The target is a Brassicales protein containing a Bet v I/major latex protein domain. Its binding site centres on a beta strand near the N-terminus and takes in neighbouring strands, loops and part of a helix.

Target sequence: MATSGTYVTEVPLKGSAEKHYKRWRSENHLFPDAIGHHIQGVTIHDGEWDSHGAIKIWNYTCDGKPEVFKERREIDDETNSVTFRGLEGHVMETLKVYDVIFQFIQKSPEDIICKITMIWEKQNDDSPEPINYMKFVKSLAADMDDHVLKAT

Starting sequence of the 94-residue minibinder: SYEAMYRRAEEIATRVVSALNPLGARIKIAPEGDKLYLDVYNEYYPEGSALIIDGDDLFYQENGGAPEEKIDDSSLDKYIARMERLMVEAEEAQ

Backbone model:
């Protein structure tokens, strides 16, 4: 079993890559209202909602378990991507590296994809691979789709 | 270098995932020794196939018991189609 790795997947979404990117880049305060069964809260620890290098704290439920995650984000407007660099939280109890990249790519006027890349390294060799977190972040992107579409 | 191998792995993974997205394909990129393994799998075909980067060389392994087959970038579409067929067959066998 690998002690480090990278997961890559794509989630098909509808509408505008720019609007989906804006949601993830700048509007995380809307997440509890949009997908509250997944995300119960997001707060700014440092910076602003739309700042590269901002630090935010997420309160979420994964597999029925409430958890907390602290990340520093990186923003790349040229590629419509946001990277969440894991700093602290429940996920970091089993992982010493946990970075998640969301990239929004327009495929046609009505169809986009969210490419999700998850870079991880285990705290120790017997920790489970973070497949449940990969399933979780896929569900966040998929379930946010309707809310972004309605906000046009 | 590992940096160059990872950049190539990400490019290949993006191409493979994009082609196999309708089947819910996922790729795990992980090092083993001096090689990078790109395990290509989905819900119905969880054991997956592998694309293996060893320096400048690229290999395909259909499953864990299969021989490694050296390939090049120009033939990658052939192996993507093969993995697509494996995933479709696995789904139909349920």
């Amino acid at each position: 079993m690998a002690t480090s790795g990278t997961y890559v997947t794509e989630v098909p979404l509808k509408g505008s890559a720019e609007k989906h990117y804006k949601r993830w880049r700048s509007e995380n305060h809307l997440f509890p209202d949009a997908i509250g069964h997944h995300i119960q809260g997001v707060t700014i620890h440092d910076g602003e909602w739309d700042s590269h290098g901002a630090i935010k704290i997420w309160n979420y439920t994964c597999d029925g378990k409430p958890e907390v995650f602290k990340e520093r984000r990186e923003i790349d407007d040229e590629t419509n991507s946001v990277t969440f660099r894991g700093l602290e939280g429940h996920v970091m109890e089993t992982l010493k590296v946990y970075d998640v990249i969301f990239q929004f790519i327009q495929k046609s006027p009505e169809d986009i994809i969210c490419k999700i890349t998850m870079i991880w390294e285990k705290q120790n060799d017997d920790s489970p691979e973070p497949i449940n977190y990969m399933k979780f972040v896929k569900s966040l992107a998929a379930d946010m789709d309707d809310h972004v579409l309605k906000a046009t | 270098s590992y940096e160059a191998m990872y950049r190539r792995a990400e490019e290949i993974a993006t191409r493979v995932v994009s082609a196999l997205n309708p089947l819910g394909a996922r790729i795990k990129i992980a090092p083993e020794g001096d090689k990078l393994y790109l395990d290509v799998y989905n819900e119905y075909y969880p054991e997956g196939s592998a694309l293996i980067i060893d320096g400048d060389d690229l290999f395909y392994q259909e499953n864990g018991g299969a021989p490694e087959e050296k390939i090049d970038d120009s033939s990658l579409d052939k192996y993507i189609a093969r993995m697509e067929r494996l995933m479709v067959e696995a789904e139909e066998a349920q």

Every structure and every effect on binding described here is computed rather than measured.

Problem: Ile27, in the binder's first strand, forms a backbone hydrogen bond with target Val8. Changing isoleucine 27 to serine would impair recognition. True?

Solution: True, predicted recognition is impaired, and the parent sequence stays. This candidate cannot be placed reliably on the target. Small, polar serine probably supports the strand less well than a branched hydrophobic residue.

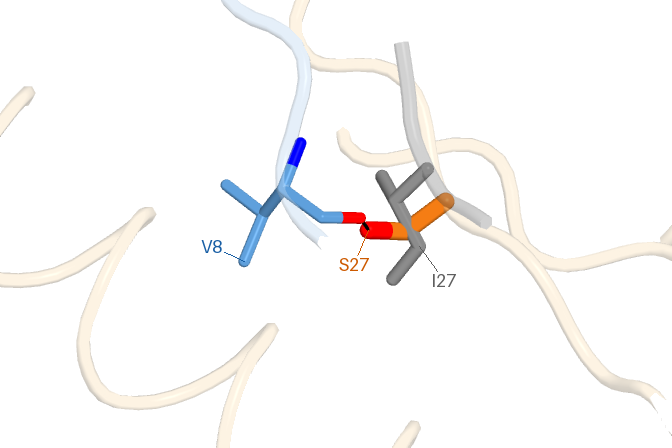
Isoleucine 27 to serine, with the old side chain gray, the new one orange and target Val8 blue. Throughout, dashed lines are the polar contacts of just the one model drawn; the text counts only contacts that most of the models share.

Problem: At the same position opposite target Val8, does isoleucine 27 to valine send binding up, down, or leave it flat?

Solution: Up, by prediction, and this candidate becomes the parent sequence. The backbone bond to Val8 is unchanged, so contacts do not explain the gain. Valine keeps the beta branching that suits strands and, being smaller, may fit better.

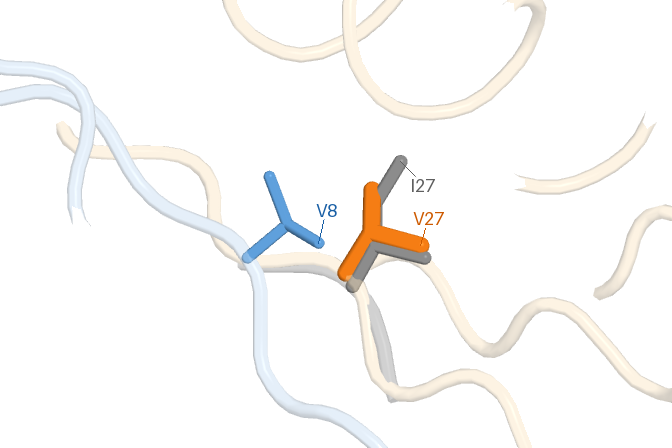
Isoleucine 27 to valine, beside target Val8.

Problem: Tyr41, in the binder's second strand, only grazes target Tyr7 and Ile131. Does tyrosine 41 to phenylalanine strengthen or weaken the complex?

Solution: It greatly strengthens the modelled complex and is carried forward. Phe41 settles against both residues, probably because a ring without the polar hydroxyl better suits this hydrophobic patch.

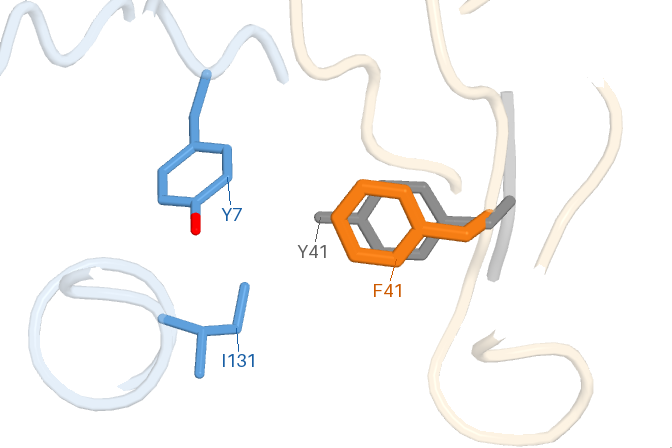
Tyrosine 41 to phenylalanine, with target Tyr7 and Ile131.

Problem: Ala30, in the binder's first strand, lightly brushes target Ala2, Ser4 and Gly5. Identify the impact of alanine 30 to valine on binding strength.

Solution: Computed binding strength decreases, so alanine stays. Val30 rests against Ala2, but binder Lys28 loses contact with target Trp120. The extra bulk may displace this end of the strand.

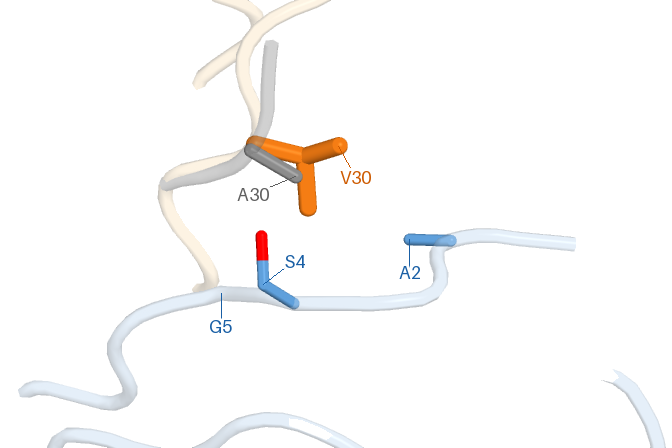
Alanine 30 to valine, with target Ala2, Ser4 and Gly5.

Problem: Tyr6, in the binder's first helix, has no consistent target contact in the parent sequence. Which binds more tightly, that sequence or the tyrosine 6 to leucine candidate?

Solution: Neither; the predictions look equivalent, and tyrosine remains. Leucine also finds no lasting partner, which likely explains the tie.

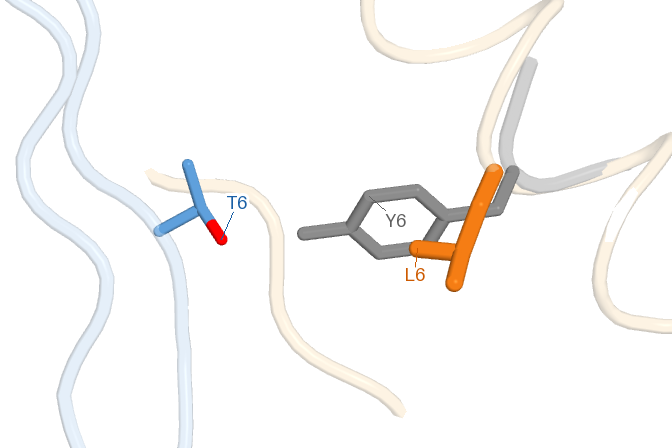
Tyrosine 6 to leucine, with target Thr6.

Problem: Arg26, in the binder's first strand, lies against target Thr9 and near target Lys138. Can I change arginine 26 to isoleucine without losing binding?

Solution: Yes, predicted binding improves greatly, and the mutation joins the parent sequence. Ile26 contacts target Tyr7 and Lys138, while binder Asn21 gains packing and a hydrogen bond with target Glu10. Isoleucine probably helps by removing repulsion between positive charges and offering a nonpolar surface to the tyrosine ring and lysine's hydrocarbon stem.

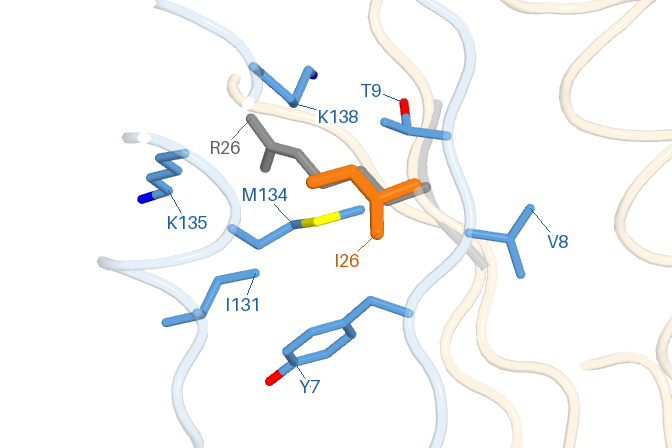
Arginine 26 to isoleucine, with target residues including Tyr7, Thr9 and Lys138.

Problem: Binder Ile26 now sits against target Tyr7 and Lys138. Changing isoleucine 26 to histidine would impair recognition. True?

Solution: True, recognition is expected to suffer, so isoleucine stays. His26 touches Thr9 and hydrogen-bonds to Lys138 but leaves Tyr7. Binder Asn21 loses its Glu10 contacts, and binder Gly24 its backbone bond to Lys138. Hydrophobic packing appears more valuable here than the new polar bond.

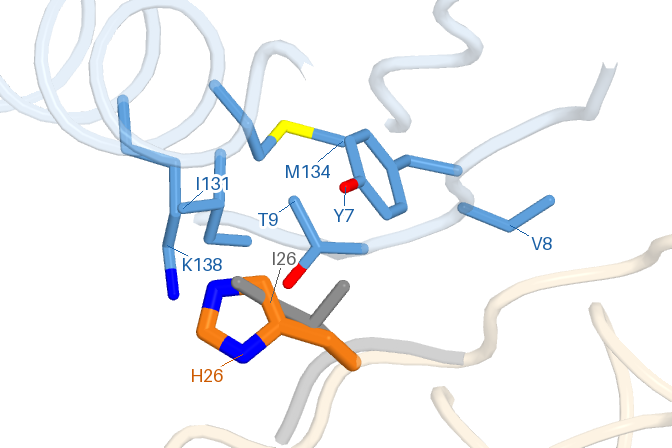
Isoleucine 26 to histidine, with target residues including Tyr7, Thr9 and Lys138.

Problem: Ala25, in a binder loop, hydrogen-bonds through its backbone to target Thr9. Up, down, or flat: how does alanine 25 to methionine affect binding?

Solution: Down, in the prediction, and the mutation is dropped. The backbone bond survives, but binder Tyr6 loses a hydrogen bond to target Thr6, and binder Asn21 its packing against Glu10. The longer side chain may shift how the binder sits.

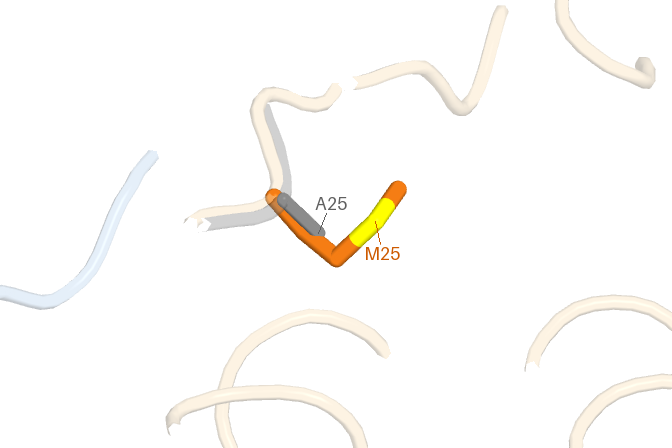
Alanine 25 to methionine, with no target residue near enough to draw.

Problem: In the current parent sequence, binder Tyr6 hydrogen-bonds to target Thr6. Does tyrosine 6 to glutamate strengthen or weaken the complex?

Solution: It is predicted to do neither and is not kept. Glu6 makes no stable target contact, suggesting that the tyrosine's bond contributes little.

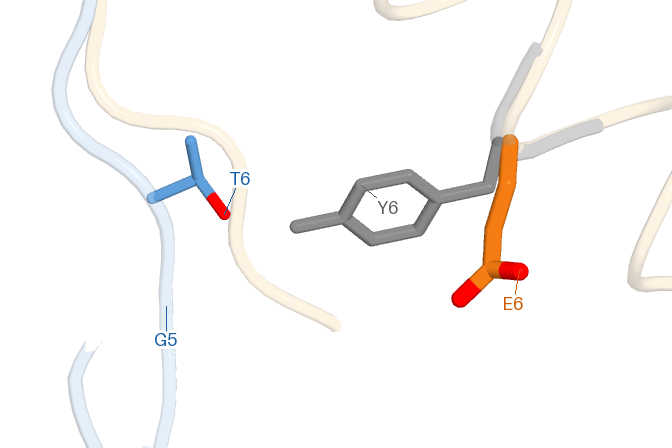
Tyrosine 6 to glutamate, with target Gly5 and Thr6.

Problem: Asn21, in the binder's first helix, hydrogen-bonds to target Glu10 and lies against it and Pro12. Identify the impact of asparagine 21 to threonine.

Solution: Computed binding strength is unaffected, so asparagine stays. Threonine, also small and polar, reproduces those contacts, which probably explains the result. Elsewhere, binder Ser18 gains a bond to Glu10 while binder Tyr6 loses its bond to Thr6.

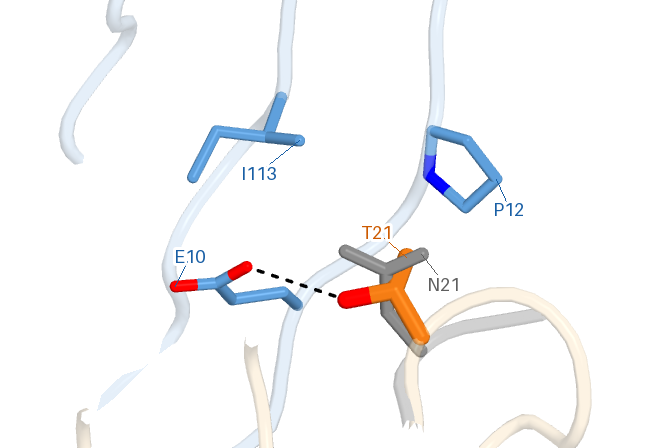
Asparagine 21 to threonine, with target Glu10, Pro12 and Ile113.

Problem: Ser18, on the same binder helix, just reaches target Glu10 and Lys107. Which binds more tightly, the serine 18 to asparagine candidate or the parent sequence?

Solution: Neither, as modelled, and serine is retained. Asn18 leans on Glu10 and hydrogen-bonds to it, but that bond may merely replace one with water.

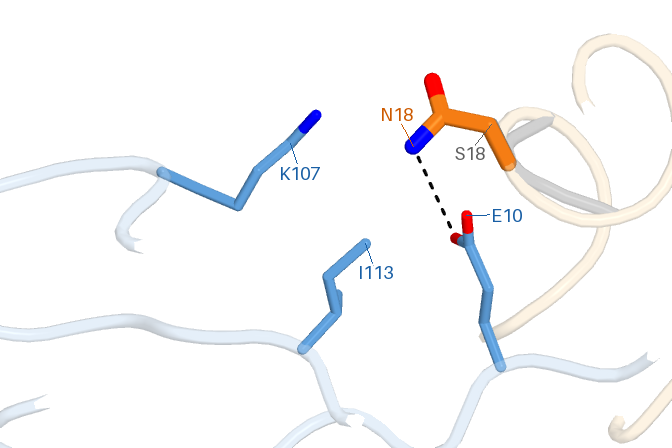
Serine 18 to asparagine, with target Glu10, Lys107 and Ile113.

Problem: Thr14, in the binder's first helix, touches and hydrogen-bonds to target Lys115. Can I change threonine 14 to tryptophan without losing binding?

Solution: Yes, binding is expected to hold steady, though the mutation is not adopted. Trp14 spreads over target Val8, Glu10 and Lys115, and this broader contact may offset the lost hydrogen bond.

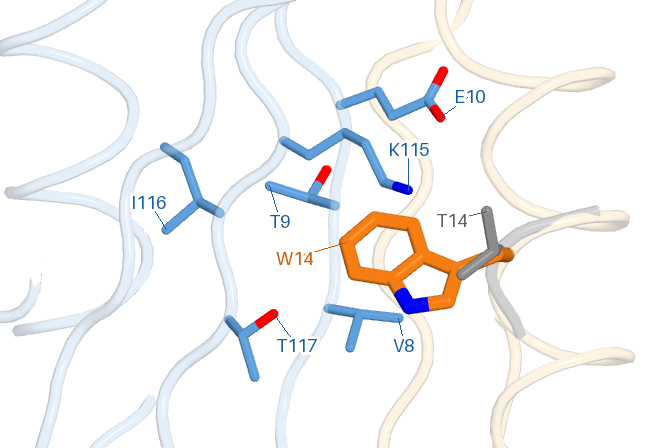
Threonine 14 to tryptophan, with target residues including Val8, Glu10 and Lys115.

Problem: Val17, in the binder's first helix, rests on target Val8, Thr9 and Glu10. Changing valine 17 to tyrosine would impair recognition. True?

Solution: Not true; predicted recognition stays steady, and valine remains. Tyr17 touches Val8 and Glu10 and hydrogen-bonds to Lys115, while binder Ser18 gains a bond to Glu10. Binder Thr14 loses its Lys115 contacts, so gains and losses plausibly cancel.

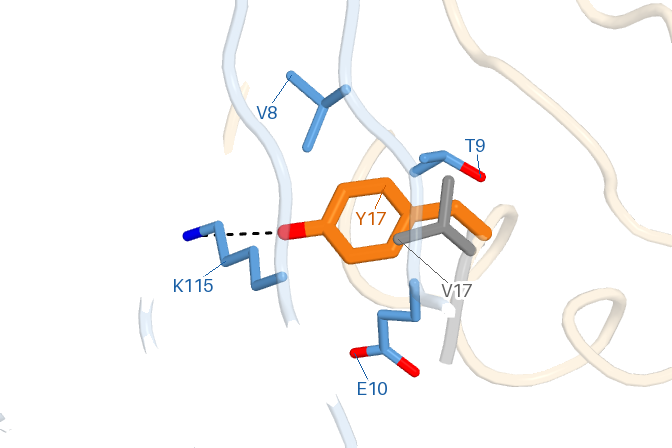
Valine 17 to tyrosine, with target Val8, Thr9, Glu10 and Lys115.

Problem: Gly64 lies in a binder loop without persistent target contact. Up, down, or flat: how does glycine 64 to aspartate affect binding?

Solution: Flat, by computation, so the parent sequence stands. Asp64 likewise engages nothing on the target, and its charge is probably too distant to matter. Binder Tyr6 loses its bond to Thr6 at no evident cost.

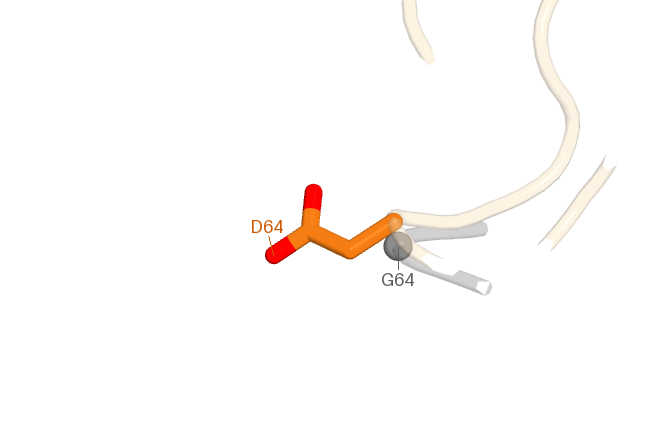
Glycine 64 to aspartate, with no target residue close enough to show.

Problem: Lys28, in the binder's first strand, lies against target Tyr7 and Glu129, forming a salt bridge with the latter. Does lysine 28 to leucine strengthen or weaken the complex?

Solution: Neither, in the prediction, and lysine stays. Leu28 contacts target Gly5, Tyr7 and Trp120, binder Phe41 picks up contact with Tyr7, and binder Ser18 bonds to Glu10. The added packing may compensate for the missing salt bridge.

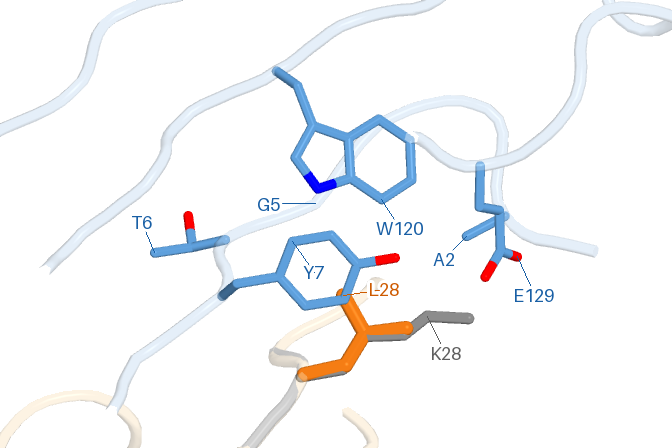
Lysine 28 to leucine, with target residues including Gly5, Tyr7, Trp120 and Glu129.

The best candidate overall combines isoleucine 27 to valine, tyrosine 41 to phenylalanine and arginine 26 to isoleucine. Its interface is confidently modelled, and its predicted binding is far better than the starting design's.

Final sequence: SYEAMYRRAEEIATRVVSALNPLGAIVKIAPEGDKLYLDVFNEYYPEGSALIIDGDDLFYQENGGAPEEKIDDSSLDKYIARMERLMVEAEEAQ

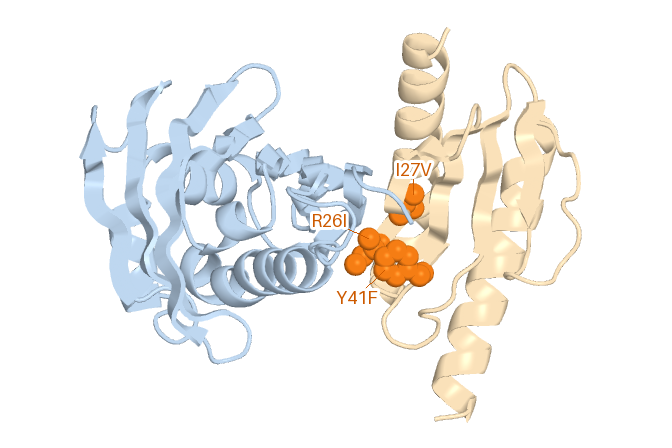
The whole final complex, with the target pale blue, the binder pale orange and side chains that differ from the start as orange spheres.

The predictions favor a binder whose first strand pairs with the target's, through backbone bonds from Val27 and Ile29 to target Val8 and Thr6. At binder position 27 they prefer a compact, branched hydrophobic residue. The largest gains come from nonpolar side chains nearby: isoleucine at 26 against target Tyr7 and Lys138, and phenylalanine at 41 against target Ile131.

The binder's first helix covers target Val8, Glu10, Pro12 and Lys115 and tolerates the alternatives tried at 6, 14, 17, 18 and 21. Binder position 28 accepts either lysine's salt bridge or leucine's packing. The predictions argue against arginine or histidine at 26, serine at 27, a ring hydroxyl at 41, and enlarging the alanines at 25 and 30 to methionine and valine, respectively.